Client: The target is the LPS-assembly lipoprotein LptE from Pseudomonadota: MRWTILAVAVMLASACGFHVRGDASLSARMQAPYLATPDRYTPFHAELQRSLQAAGAEPAASPETATAVVRVWADETGRNILSISARNTPQEYEVYYRVEYSVTAGGEEILPRQQLALTREYAYDETAVLAKEHEERDIVQALARDLAALVTRRLAAL

The starting binder is a nanobody: QVQLQESGGGLVQPGGSLRLSCAASGRIFSDNDMSWFRQAPGKEREFVAVATSGGDATFYADSVQGRFTVSRDDAKNTVYLQMNSLKPEDTAVYYCAIIEFLPSGSIKMYWGQGTQVTVSS

Structure prediction before any mutation:
């Protein structure tokens, strides 16, 4: 009981120490970023917050307490048709996730607006529409996670 | 009618280097990202690197970070991938891609034909 709590605390301390030493990545101005977004319920927002926390940041609850502001200008997903079957119906789709963001610290723009997108292809099965919609949502979640990792790495270089 | 032409692929030993080029012809909006993807046998195509438009940002997959450098020459509509410290797991067909960002919030992808990179001893 008490030793399980102690073991959890030790693991947290090890993770913090490992992140600080192994990353050598987040500057002081990226220790408490505020994520300014028009929609904080997107997969990208959730994954970016999680990715920043894993890198050792404590995202700020407001811009007033933040060391930097990461402003998200676009956070959008969709799909394009890649191929059409002999019956003239979609056969393959390209799912994409696009984001646009910038960073300011101390009132200074330290990263101008950047646009970034990732894509993944999948085969569509018109006889299993609901199963394919679930698969597409899993793809969108994976793209958001990958984008968040890329963005976190870029932020770490500031 | 945008067409992408990759070049620079080939056979190289582990630890070696290659430089890929991809020239775009046709009309492309200035708001675009120039990127590289790769596909190893039996695997899905995966992201490698991207050079964003109008900015100076580059982004890399974890597996190539620190070894690959992407750059673009907008005057020539050309994107480059400098690949150093090549490993056998880098063996793949490398595809150039251009991502146009449309005002609607959607994207348009243009793909090259691909160039083979083989890393073996």
């Amino acid at each position: 009981m008490r030793w399980t709590i102690l073991a959890v605390a030790v693991m947290l301390a090890s993770a913090c120490g490992f992140h600080v030493r192994g990353d050598a990545s987040l500057s002081a101005r990226m220790q408490a970023p505020y994520l300014a977004t028009p929609d904080r319920y997107t997969p990208f927002h959730a994954e970016l917050q999680r990715s920043l926390q894993a890198a050792g940041a404590e995202p700020a609850a407001s811009p007033e307490t933040a060391t930097a502001v990461v402003r998200v200008w676009a956070d959008e997903t969709g799909r394009n048709i890649l191929s059409i079957s002999a019956r003239n119906t979609p056969q393959e789709y390209e799912v994409y996730y696009r984001v646009e963001y910038s960073v300011t610290a101390g009132g200074e723009e330290i990263l101008p607006r950047q646009q970034l997108a990732l894509t993944r292809e999948y085969a569509y099965d018109e006889t299993a529409v609901l199963a394919k919609e679930h698969e597409e949502r899993d793809i969108v979640q994976a793209l958001a996670r990958d984008l968040a990792a890329l963005v976190t790495r870029r932020l770490a270089a500031l | 009618q945008v067409q992408l032409q990759e070049s620079g692929g080939g056979l190289v030993q582990p630890g070696g280097s290659l430089r890929l080029s991809c020239a775009a012809s046709g009309r492309i909006f200035s708001d675009n990202d120039m990127s590289w993807f790769r596909q190893a046998p039996g695997k899905e195509r995966e992201f490698v690197a991207v050079a964003t438009s109008g900015g100076d940002a580059t982004f890399y997959a974890d597996s190539v970070q620190g070894r690959f450098t992407v750059s673009r020459d907008d005057a020539k509509n050309t994107v480059y991938l400098q690949m150093n410290s090549l490993k056998p797991e880098d063996t793949a067909v490398y595809y150039c891609a251009i991502i146009e960002f449309l005002p609607s919030g959607s994207i348009k992808m243009y793909w090259g034909q691909g160039t083979q990179v083989t890393v073996s001893s």

Where do they meet?

Consultant: On a set of LptE strands, including the stretch from Gln114 to Glu121, and a helix carrying Leu150, Arg153 and Arg154. Numbering is sequential along each chain, with no antibody scheme. Every structure and effect on binding here comes from computation, not measurement. Each trial is compared with the reference, the best design so far.

Client: What does I99F/I107F do in CDR3?

Consultant: Predicted binding is greatly reduced. In the starting design, Ile99 rests against LptE's Ala117, while Ile107 lies on its Tyr96 and Arg98 and makes a backbone hydrogen bond to Asn80. The variant has no reliable pose. The rings may be too bulky, but neither can be blamed individually.

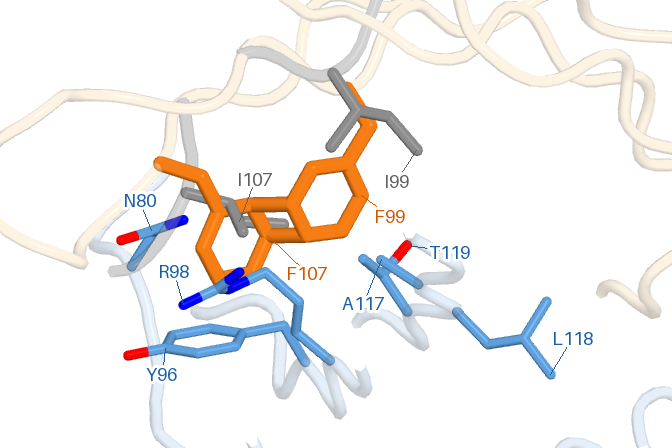
I99F/I107F near LptE's Asn80, Tyr96, Arg98 and Ala117, with old side chains gray, new ones orange and target residues blue. These views use one predicted model apiece and draw its polar contacts as dashes; the text follows the consensus of the predictions, so the two can differ.

Client: And F101V, in the same loop?

Consultant: Computed binding goes down sharply. Phe101 spreads across the target's Arg98, Gln115, Leu116 and Ala117, and with valine the binder cannot be placed with confidence. A short, branched side chain probably cannot cover that patch.

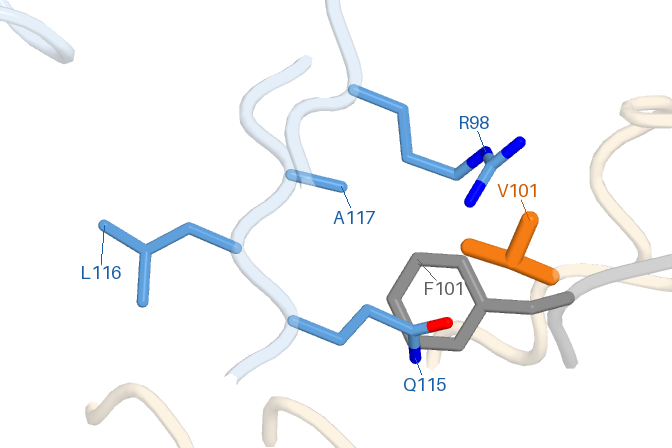
F101V with target Arg98, Gln115, Leu116 and Ala117.

Client: What about S106G, also in CDR3?

Consultant: Predicted binding is improved, and this becomes the reference. Ser106 hydrogen-bonds to LptE's Arg98 through its backbone. Gly106 keeps that bond and adds one to Glu76. Without a side chain, the loop can presumably bend or approach more closely.

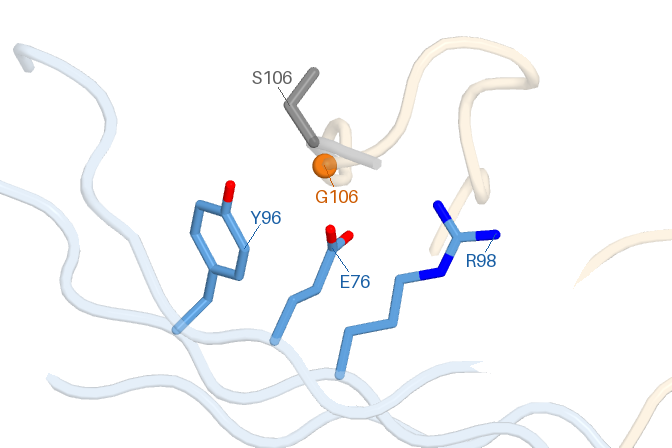
S106G beside target Glu76, Tyr96 and Arg98.

Client: How does D33Q fare in CDR1?

Consultant: It is predicted to bind far worse. Asp33 only grazes the target's Gln115 and Leu116, yet the glutamine variant has no dependable pose. Those faint contacts don't explain so large a drop.

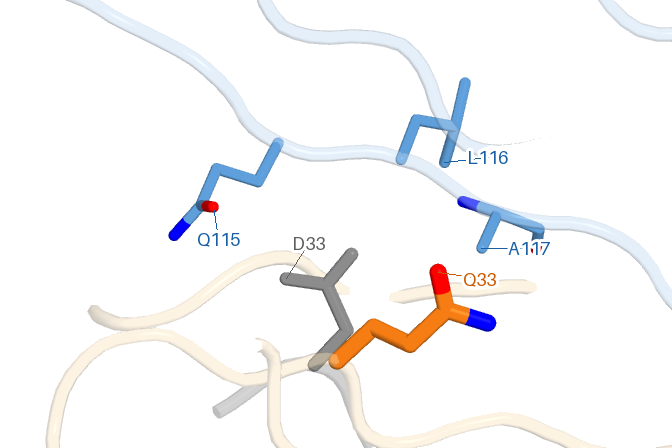
D33Q laid onto the earlier design's pose, near target Gln115, Leu116 and Ala117.

Client: And D33Y/F101M?

Consultant: Computed binding falls a long way, and the pose is again uncertain. A large ring replaces the marginal Asp33, while a flexible chain replaces the Phe101 ring that covers LptE's Arg98 and Gln115 to Ala117. Losing that flat surface is a plausible cause, though the two effects cannot be separated.

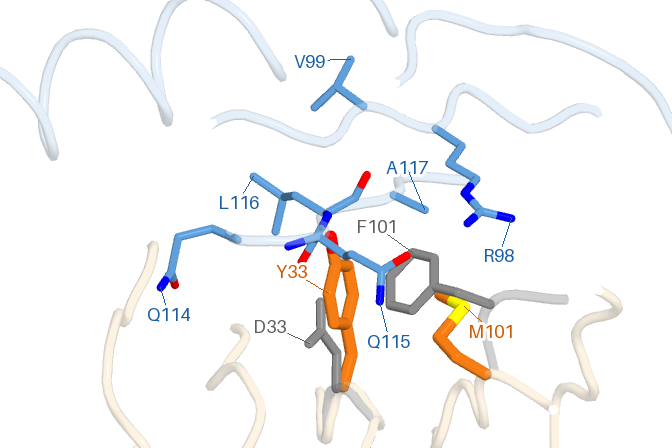
D33Y/F101M laid onto the earlier design's pose, with target Arg98 and Gln114 to Ala117.

Client: What happens with M109Q in CDR3?

Consultant: Predicted binding is heavily reduced. Met109 nestles against the target's Glu94 and Thr119, whereas the glutamine variant yields no trustworthy placement. Glutamine is similar in length, so its polar tip may be poorly placed for this spot.

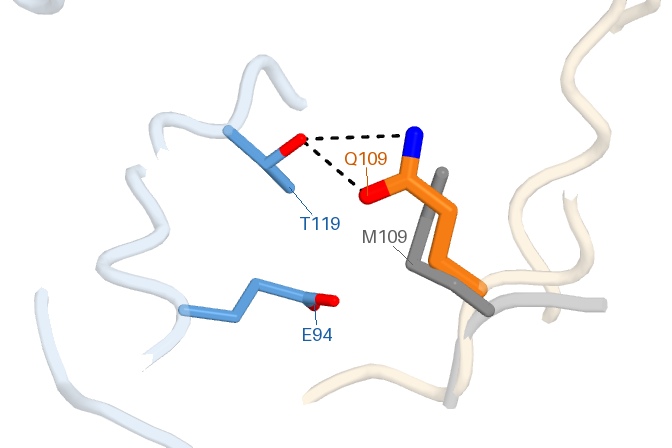
M109Q with target Glu94 and Thr119.

Client: What about L102F, in that loop too?

Consultant: Computed binding goes up, so Phe102 joins Gly106 in the reference. Leucine and phenylalanine make the same backbone hydrogen bond to LptE's Arg98, so the contacts don't account for the gain. The ring might help shape the loop.

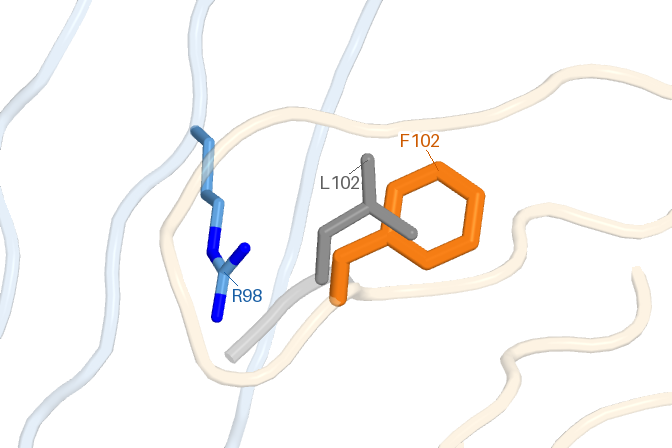
L102F next to target Arg98.

Client: How about D33Q/M109T?

Consultant: The pair is predicted to bind better, and both mutations carry forward. Where Asp33 makes only glancing contact, Gln33 hydrogen-bonds to the backbone of the target's Ala117. Thr109 trades methionine's packing for a hydrogen bond to Glu94, an acid well suited to a hydroxyl partner. The binder's Val50 also settles on Leu116, while its Ile107 loses contact with Ala117.

Client: How does that square with D33Q alone?

Consultant: The background differs, since Phe102 and Thr109 are now both present. Glutamine's effect seems to depend on the rest of the binder, and neither mutation can take sole credit here.

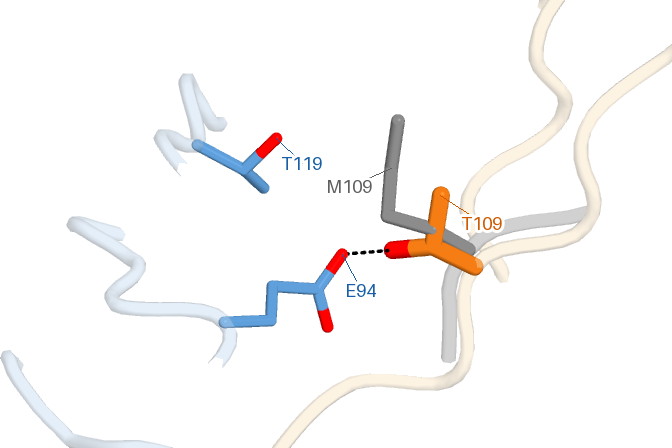
M109T, from the D33Q/M109T pair, with target Glu94 and Thr119.

Client: What does A57E do in CDR2?

Consultant: Predicted binding is improved, making this the new reference. Ala57 hardly reaches LptE's Gln114 and Arg154. Glu57 lies against both and forms a salt bridge with Arg154, so its length and negative charge both appear useful. The binder's Gln33 also gains packing against Ala117.

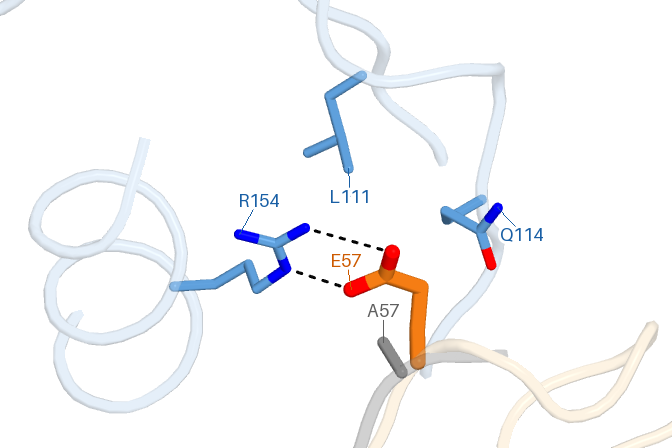
A57E among target Leu111, Gln114 and Arg154.

Client: And F101W?

Consultant: Computed binding goes down. Of the target patch that Phe101 covers, Trp101 retains only Gln115. Elsewhere, the binder's Asp31 loses its hydrogen bond to Gln115, Val50 leaves Leu116, and Ile99 leaves Ala117. The larger ring probably fits badly and unseats its neighbours, so aromatic character alone seems insufficient.

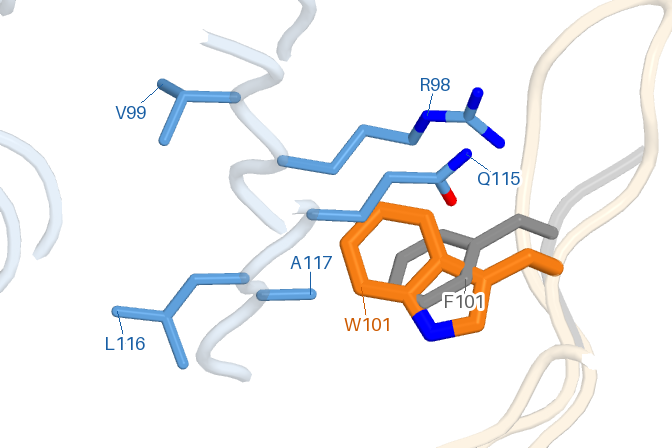
F101W with target Arg98 and Gln115 to Ala117.

Client: What about Q33D/G106S, which restores the starting residues there?

Consultant: It is predicted to bind much worse. Asp33 gives up glutamine's hydrogen bond and packing at LptE's Ala117, merely brushing Gln115 and Leu116. Ser106 lacks glycine's backbone bonds to Glu76 and Arg98 and only skims Tyr96. The binder's Ile107 gains packing on Arg98, but Val50 comes off Leu116. The lost hydrogen bonds likely matter, though each mutation's share is unknown.

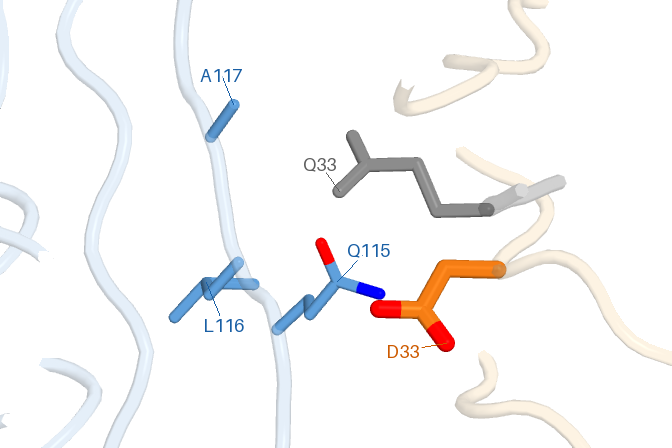
Q33D, from the Q33D/G106S pair, near target Gln115, Leu116 and Ala117.

Client: How does E57M fare?

Consultant: Predicted binding is strongly reduced. The binder adopts a different pose, with Met57 against the target's Arg98 and Ala117, away from Glu57's partners Gln114 and Arg154. Methionine has the reach but no charge for the salt bridge.

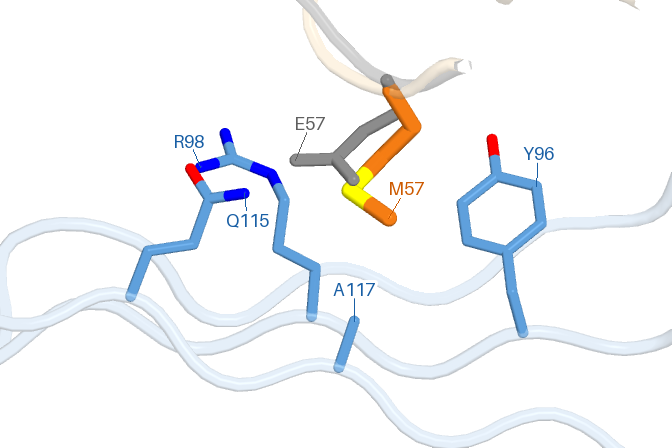
E57M with the old binder laid onto the new pose, near target Tyr96, Arg98, Gln115 and Ala117.

Client: And E57F/F102Y?

Consultant: Computed binding drops steeply, with no convincing pose. Phe57 removes the acid that pairs with LptE's Arg154, and Tyr102 adds a hydroxyl to a residue that holds Arg98 through its backbone. The methionine result makes position 57 the likelier culprit, but tyrosine is not tested alone.

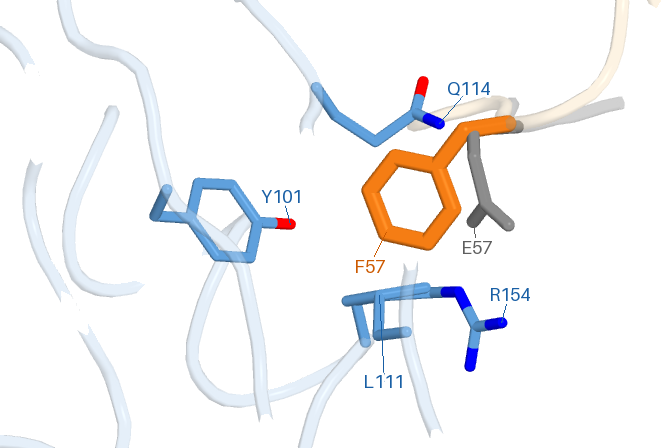
E57F, from the E57F/F102Y pair, laid onto the earlier design's pose near target Tyr101, Leu111, Gln114 and Arg154.

Client: What happens with G106F?

Consultant: This variant is predicted to bind worse. Gly106's backbone bonds to the target's Glu76 and Arg98 vanish, and Phe106 finds no lasting contact in return. The binder's Phe102 also loses its bond to Arg98, and Ile99 slips off Ala117. Together with serine, this suggests the loop sits best with no side chain here.

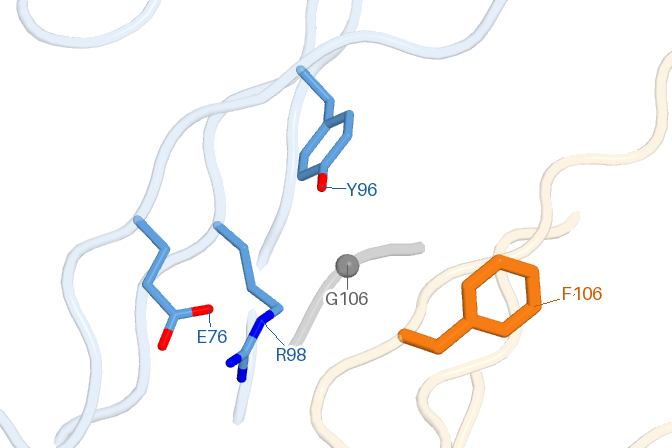
G106F beside target Glu76, Tyr96 and Arg98.

Client: And E57L?

Consultant: Predicted binding is reduced by a wide margin. The pose changes, putting Leu57 on LptE's Tyr96 and Arg98, and the salt bridge to Arg154 is gone. Alanine keeps the original pose without that bridge, so the shifts with leucine and methionine may also reflect a bulky hydrophobic group suiting the polar Gln114 and Arg154 poorly.

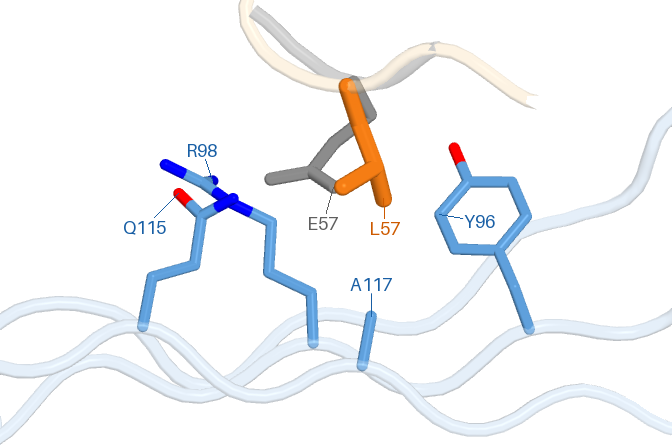
E57L with the old binder laid onto the new pose, near target Tyr96, Arg98, Gln115 and Ala117.

Client: Which design comes out best overall?

Consultant: The one carrying D33Q/A57E/L102F/S106G/M109T, which has a confidently modelled interface and is predicted to bind far better than the start: QVQLQESGGGLVQPGGSLRLSCAASGRIFSDNQMSWFRQAPGKEREFVAVATSGGDETFYADSVQGRFTVSRDDAKNTVYLQMNSLKPEDTAVYYCAIIEFFPSGGIKTYWGQGTQVTVSS

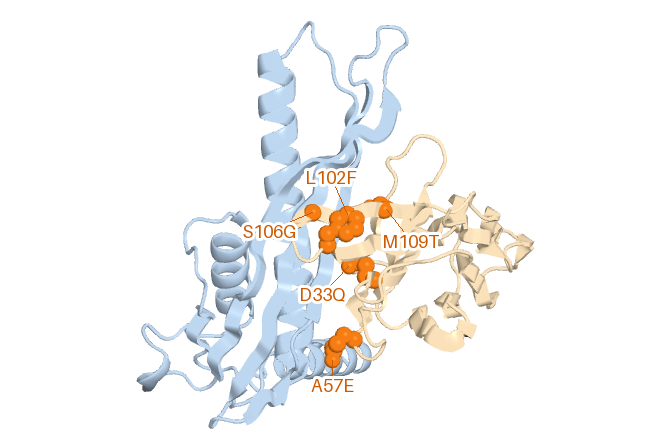
The whole final complex, with LptE pale blue, the binder pale orange and side chains that differ from the start as orange spheres.

Client: So what does this target want from a binder?

Consultant: The predictions favor a closely fitted hydrophobic centre with polar contacts around it. The binder's Phe101 covers LptE's Arg98 and Gln115 to Ala117, with Ile99 on Ala117 and Val50 on Leu116. Its Phe47 and Phe59, neither mutated here, lie against target leucines including Leu150.

In CDR3, they favor Phe102, Gly106 and Ile107, whose backbones bond to the target's Arg98, Glu76 and Asn80. Gln33 reaching Ala117's backbone and Thr109 reaching Glu94 are favored together. Charges are complementary at the edges: binder Glu57 meets Arg154, and the untested Asp62 and Arg45 meet Arg153 and Glu121.

The predictions argue against smaller or larger replacements for Phe101, bulky hydrophobic residues at 57, serine or phenylalanine at 106, glutamine at 109, and rings at both 99 and 107. Position 33 shows that a mutation disfavored in one background can belong to a favored combination in another.